Tuning a nanobody against ribosome silencing factor

The target is ribosome silencing factor from Actinomycetota.

Target sequence: MVTYLIMAEEKIKNLHNFFFESVIDILLVQKCTNIKAFEIENNSYFDVIIMCNVNSNTQMVSSIKKLKKLVKSKNKNFFSEGLDSSWALVEFEGVGIHFFTEEAREYYNLDDLFFDSNLMLQYG

Starting nanobody, numbered sequentially along the chain: QVQLVESGGGLVQPGGSLRLSCAASGFTLEDAFMNWYRQVPGQGLEWVTSINYNFKTRYADSVKGRFTVSRDNPKSTVSLQMNSLKPEDTGVYYCMALGLGRRFFLHWGQGTQVTVSS

Computed backbone of the complex, before any changes:
Amino acid sequence: MVTYLIMAEEKIKNLHNFFFESVIDILLVQKCTNIKAFEIENNSYFDVIIMCNVNSNTQMVSSIKKLKKLVKSKNKNFFSEGLDSSWALVEFEGVGIHFFTEEAREYYNLDDLFFDSNLMLQYG
Amino acid sequence: QVQLVESGGGLVQPGGSLRLSCAASGFTLEDAFMNWYRQVPGQGLEWVTSINYNFKTRYADSVKGRFTVSRDNPKSTVSLQMNSLKPEDTGVYYCMALGLGRRFFLHWGQGTQVTVSS
């Protein structure tokens, strides 16, 4: 699968310098796939929404634990929801991450909700 | 706390029209992606239409040109105008919110029945 270059590097540096690269690295090391990061404009709470696929609950929980550890190591608040389902979400520092099975992601057609958003990064 | 209440369903003849309403409370509507789904008898849940926080819309091919989604953020409502209704449009219509506000959430309404029958 094609690895994408980061298309909005200055925005990423300004919003996520201490998190974004580490967040993406965690998702890749954890073998999460179909990773898309969307820039969110004109929203008070989120600057970036990340969507990715997981193949098992164990993979999802492990990924979220590592993200939580990263975020807490910087003394920042971390929120998560849905850890025992096919759709989990986490939130920290203007970043939202959706974890799906491939089946759930297609069922809800969620990628298409961001049709008006700038795709900052894509893996898989 | 977060609530979505659909209304406006009913019985209508083929070729008729209905306007569904989704009243939202417990969150800031203007920060949410709003969606309509339907449960058709004998089939699974089907996506119908979406309207994002920037008022951009998308429609399923089966309803394109006949249905129009809109939002009234000050009144915390989303509407679905359904024209040229067909028997295959029969089902329970659900409003769904994907919130990008203070907390990220996904919430479903309770549904409203639409029946298109001669």

Every structure and outcome here comes from computer prediction, with nothing measured in an assay.

Trial 1: what does S50T/N54Y/L100Y/L106M do to the starting design?

Prediction: the set strengthens binding. In CDR2, Thr50 packs against target Leu113, which serine only grazed, and Tyr54 turns a faint contact with target Asn42 into a hydrogen bond. In CDR3, Tyr100 keeps leucine's contacts with target Phe46 and Ile49, reaches Phe114, and hydrogen bonds to His98 and, through its backbone, Asn43. Met106 rests on target Trp87 as leucine did, while binder Arg103 gains a salt bridge to target Glu91. The swaps share the credit, and this design becomes the reference for comparison.

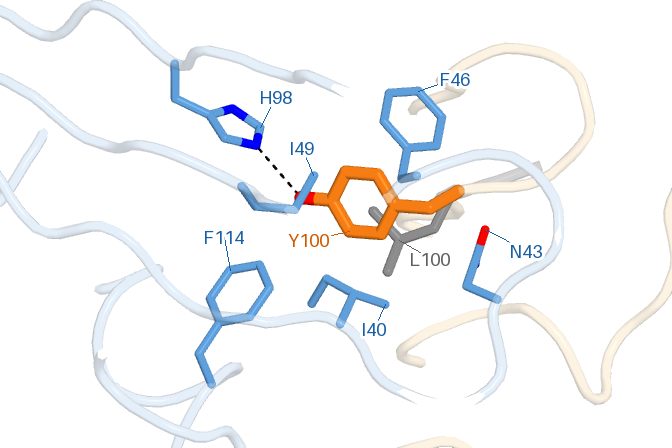
L100Y near target Phe46, Ile49, His98 and Phe114, with the old side chain gray, the new one orange and target residues blue. Dashes in these pictures mark polar contacts in a single prediction; a bond that most other predictions lack is treated as absent in the text.

Trial 2: how does Y100L/F105P in CDR3 fare?

Prediction: binding weakens, and the variant has no reliable placement on the target. Leucine cannot supply tyrosine's hydrogen bond to target His98. Binder Phe105 had no steady contact, but proline restricts the backbone and could distort the loop. The reference stays.

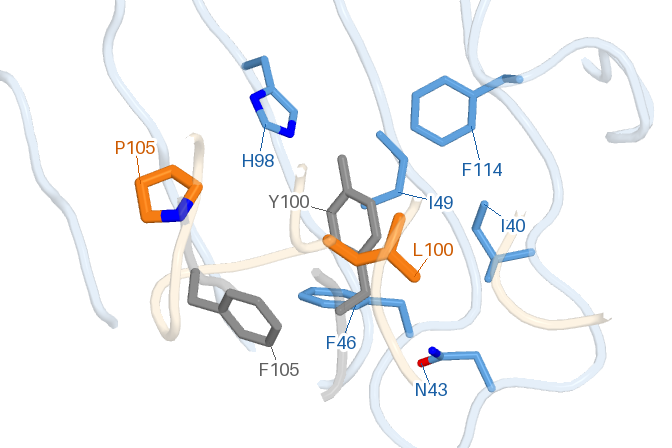
Y100L/F105P, with target Asn43, Phe46, Ile49 and His98.

Trial 3: what about F104G/F105P?

Prediction: the pair is harmful, leaving the pose uncertain. Binder Phe104 packed against target Leu89 and His98 and made a backbone hydrogen bond to Glu91. Glycine removes that ring and loosens the backbone, although the neighboring proline may also be responsible. Neither is kept.

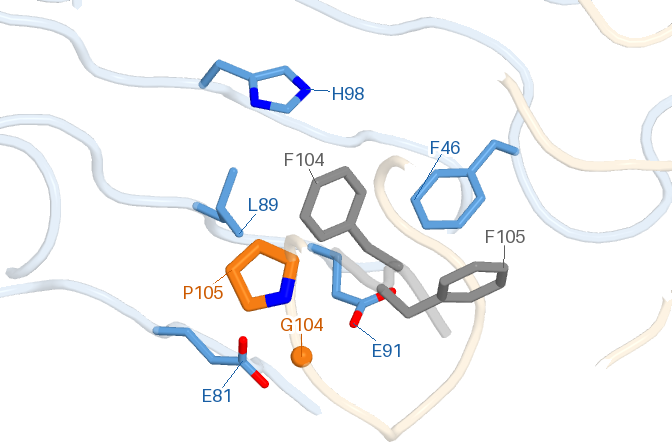
F104G/F105P laid onto the reference pose, near target Leu89, Glu91 and His98.

Trial 4: what happens with R102W/R103H?

Prediction: binding is weaker, with no dependable pose. In the reference, these CDR3 arginines lie against target Tyr45 and Phe79, respectively. Histidine is shorter and mostly uncharged, so it probably cannot maintain Arg103's salt bridge to target Glu91, and tryptophan may fit awkwardly. Both arginines stay.

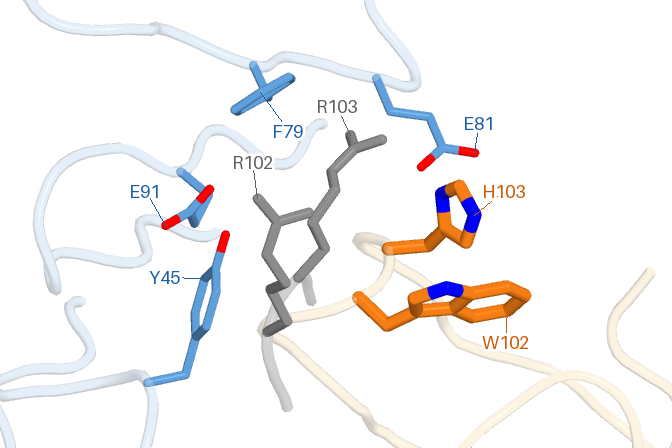
R102W/R103H beside target Tyr45, Phe79 and Glu91.

Trial 5: how does Y100W/R102T compare?

Prediction: it weakens binding sharply, and the orientation becomes unclear. Tryptophan may be too bulky for the space Tyr100 occupied among target Phe46, Ile49 and Phe114. Threonine offers target Tyr45 much less surface than arginine did. The reference holds.

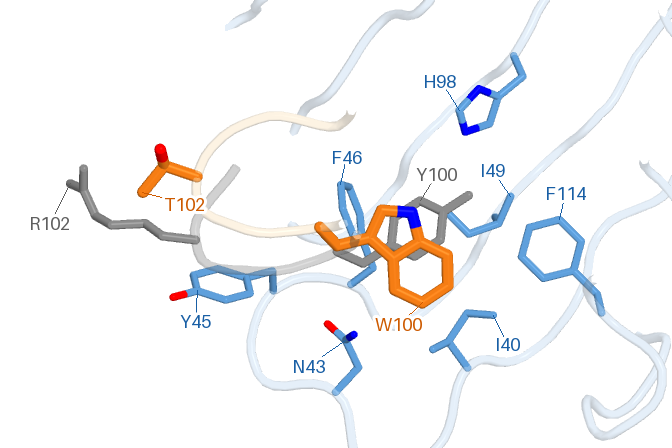
Y100W/R102T, with target Tyr45, Phe46, Ile49 and Phe114.

Trial 6: what does N35L/N52S/L98I/R103M do across the three CDRs?

Prediction: the combination is harmful and yields no trustworthy complex. Binder Asn35 only brushed target Leu113, Asn52 lay against Phe115, and binder Leu98 packed on target Leu110 and Leu113. Methionine at 103 cannot form the salt bridge to target Glu91, a plausible cost, though any of the swaps could contribute. None carries forward.

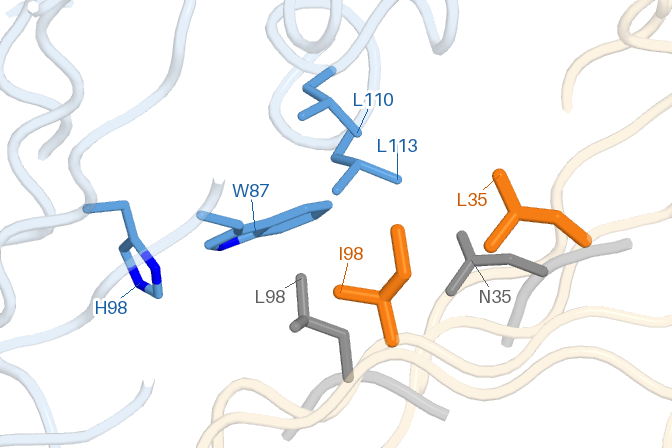
L98I and N35L near target Leu110 and Leu113.

Trial 7: what follows from F33A/N52K/K56R/G101S?

Prediction: binding is much weaker, without a settled pose. Alanine strips away the CDR1 ring that covered target Leu113 and Phe114, probably a costly loss of hydrophobic packing. Binder positions 52 and 56, both against target Phe115, now put positive charges close together. Gly101 only skimmed target Tyr45 and Phe46, but may have provided useful flexibility. The set is dropped.

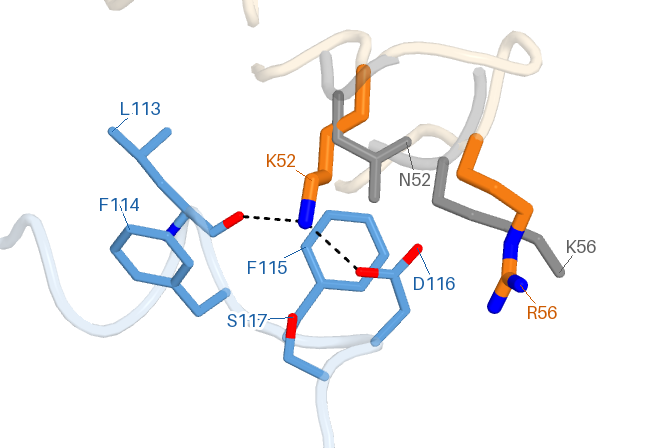
N52K and K56R near target Phe114, Phe115 and Asp116.

Trial 8: how does N35F/T50S fare?

Prediction: it is very harmful, and no convincing pose emerges. Serine gives up the methyl group of Thr50, which packed on target Leu113. Binder Asn35 scarcely reached that leucine, so the contacts explain little of so large a drop; phenylalanine might crowd the nanobody's own residues. The reference is unchanged.

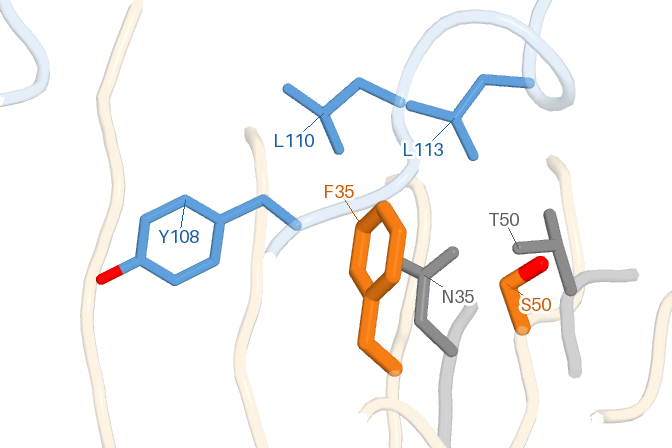
N35F/T50S, with target Tyr108, Leu110 and Leu113.

Trial 9: what is the effect of K56Y/R103L?

Prediction: binding weakens greatly, and the placement is unreliable. Binder Lys56 lay along target Phe115, while Arg103 paired packing on Phe79 with its salt bridge to Glu91. Both long, charged side chains become neutral, and losing the bridge may again matter. The pair is set aside.

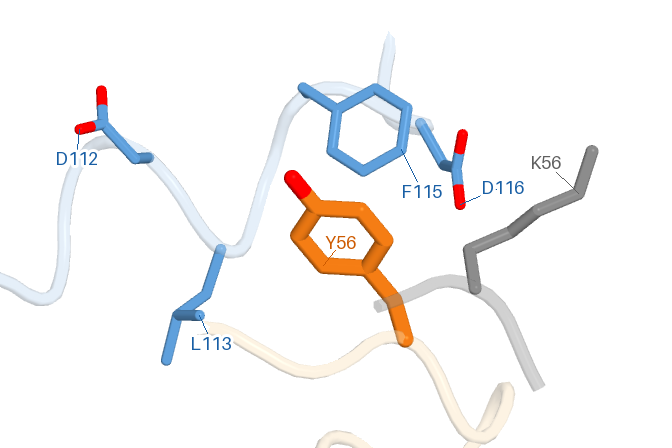
K56Y near target Asp112, Phe115 and Asp116.

Trial 10: what does F33L/N35S do in CDR1?

Prediction: the swaps are strongly harmful, with the pose left in doubt. Leucine is hydrophobic but may not cover target Leu113 and Phe114 as Phe33's flat ring did. Binder Asn35 makes little contact, yet could support the loops, so the blame cannot be divided. Neither swap stays.

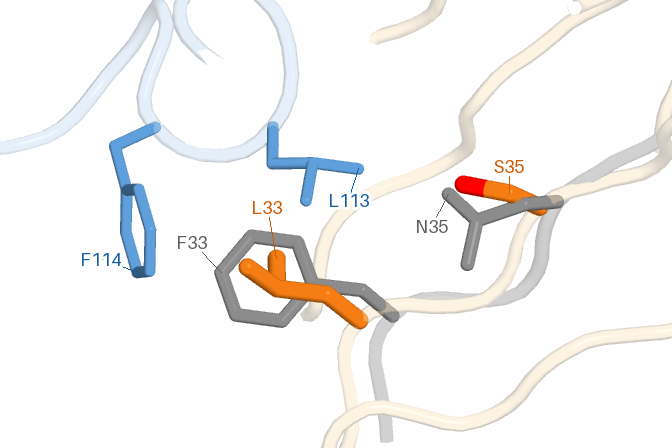
F33L/N35S facing target Leu113 and Phe114.

Trial 11: how about L29F/F33S/N52K/R103G?

Prediction: binding is weaker, and the complex is poorly defined. Binder Leu29 had no consistent target contact. The other swaps remove the ring on target Leu113 and Phe114, add a charge beside Phe115, and delete the side chain serving Phe79 and Glu91. The contacts do not explain why this costs less than trial 10. The reference remains.

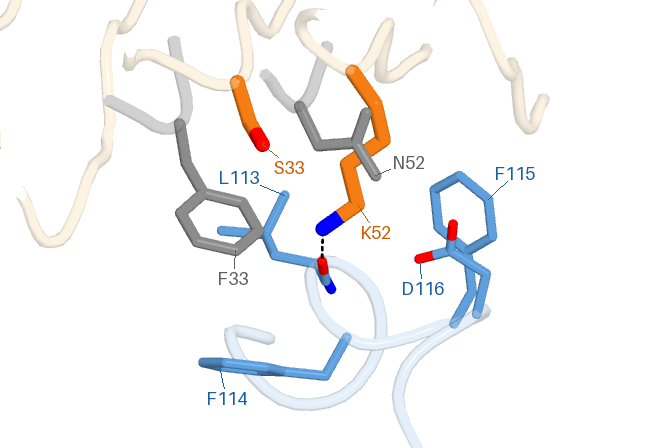
N52K and F33S near target Leu113, Phe114 and Phe115.

Trial 12: what comes of R58F/Y100N?

Prediction: binding falls steeply, with no credible pose. In CDR2, Arg58 packed against target Asp112 and Phe115 and formed a salt bridge with the aspartate, which phenylalanine cannot do. Small, polar asparagine at 100 seems a poor match for target Phe46 and Ile49. Both swaps are discarded.

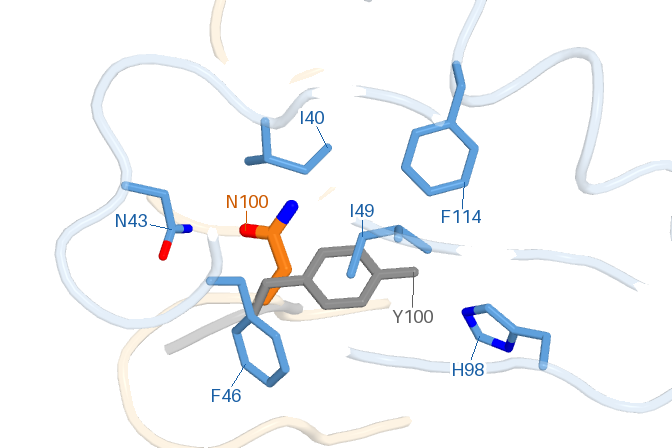
Y100N laid onto the reference pose, among target Phe46, Ile49, His98 and Phe114.

Trial 13: how does K56N/Y100L compare?

Prediction: it is very harmful, again without a reliable pose. Asparagine shortens the side chain that lay on target Phe115, and leucine lacks the hydroxyl for bonding to target His98. Since the starting design bound in a defined pose with Leu100 in the model, leucine's effect may depend on its company. The reference stands.

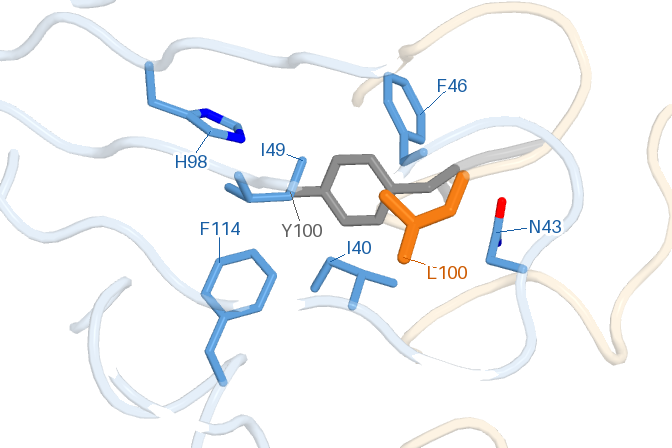
Y100L near target Asn43, Phe46, Ile49 and His98.

Trial 14: what happens with L98F/Y100L?

Prediction: this pair strengthens binding. Binder Phe98 keeps leucine's contacts with target Leu110 and Leu113 and adds target His98, Phe100 and Phe114. Binder Leu100 gives up tyrosine's hydrogen bonds but packs against target Ile40, Asn43, Phe46 and Ile49. The new ring may be taking over the space that tyrosine vacates near target His98 and Phe114.

Elsewhere, binder Asp31 and Tyr54 gain hydrogen bonds to target Asn43 and Asp116, respectively, while Thr50 leaves target Leu113 and framework Leu45 and Trp47 lose contacts. Both swaps enter the new reference.

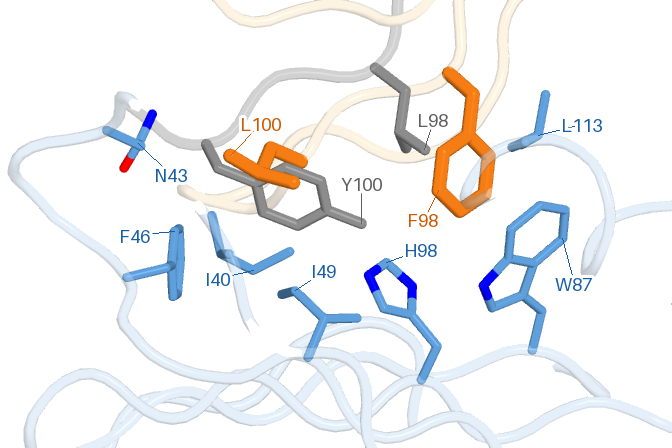
L98F/Y100L among target Ile40, Phe46, Ile49, His98 and Leu113.

Trial 15: what does F98V/R102Y do?

Prediction: it strengthens binding greatly. Binder Val98 retains only target Leu113 from phenylalanine's broad set of contacts. Tyr102 packs on target Tyr45, giving up arginine's hydrogen bonds to Tyr45 and Glu91 and its contact with Phe46.

These losses do not explain the gain, but CDR3 may be seated better. Its Leu100 adds a backbone hydrogen bond to target Asn43, Arg103 regains the Glu91 salt bridge, and Phe104 reaches Trp87. Meanwhile, binder Asp31 loses its bond to target Asn43, and framework Tyr37 leaves target Tyr108. Neither swap is tested alone, and both are kept.

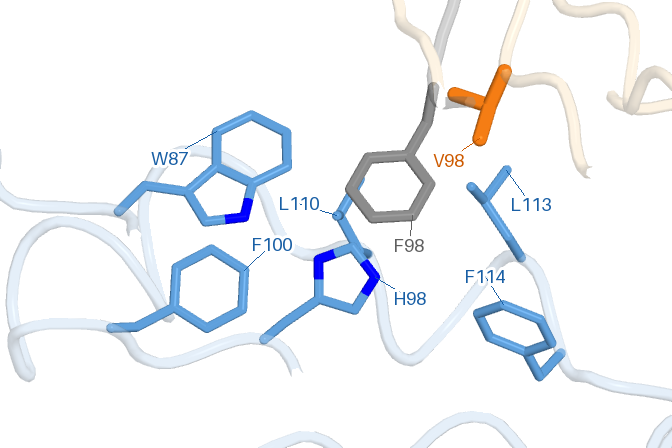
F98V near target His98, Phe100, Leu110, Leu113 and Phe114.

This last design is the best overall, with a confidently modelled interface and much stronger predicted binding than the start. It carries S50T/N54Y/L98V/R102Y/L106M, with position 100 back at leucine.

Final sequence: QVQLVESGGGLVQPGGSLRLSCAASGFTLEDAFMNWYRQVPGQGLEWVTTINYYFKTRYADSVKGRFTVSRDNPKSTVSLQMNSLKPEDTGVYYCMAVGLGYRFFMHWGQGTQVTVSS

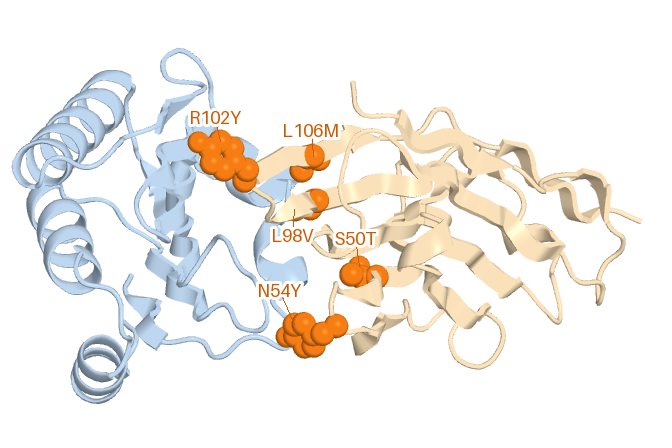
The final complex, target pale blue and binder pale orange, with side chains that differ from the start as orange spheres.

The predictions favor a largely hydrophobic CDR3. It places leucine at 100 against target Ile40, Phe46 and Ile49, tyrosine at 102 on Tyr45, phenylalanine at 104 over Trp87, Leu89 and His98, and methionine at 106 on Trp87 and Tyr108. A compact valine at 98 suffices for target Leu113, and arginine at 103 serves both Phe79 and Glu91.

In the other loops, they favor Phe33 over target Leu113 and Phe114, with Thr50, Lys56 and Arg58 around target Phe115. Binder Tyr53 and Tyr54 add hydrogen bonds to the target's Glu41 backbone and Asp116, respectively.

Because swaps always come in groups, the cautions are tentative. The predictions argue against shrinking binder Phe33 or Phe104, replacing Asn35, Asn52 or Lys56, removing the charge at 58 or 103, and putting proline at 105 or tryptophan at 100 or 102. They also suggest choosing positions 98, 100 and 102 together, since the same residue can fare differently with different neighbors.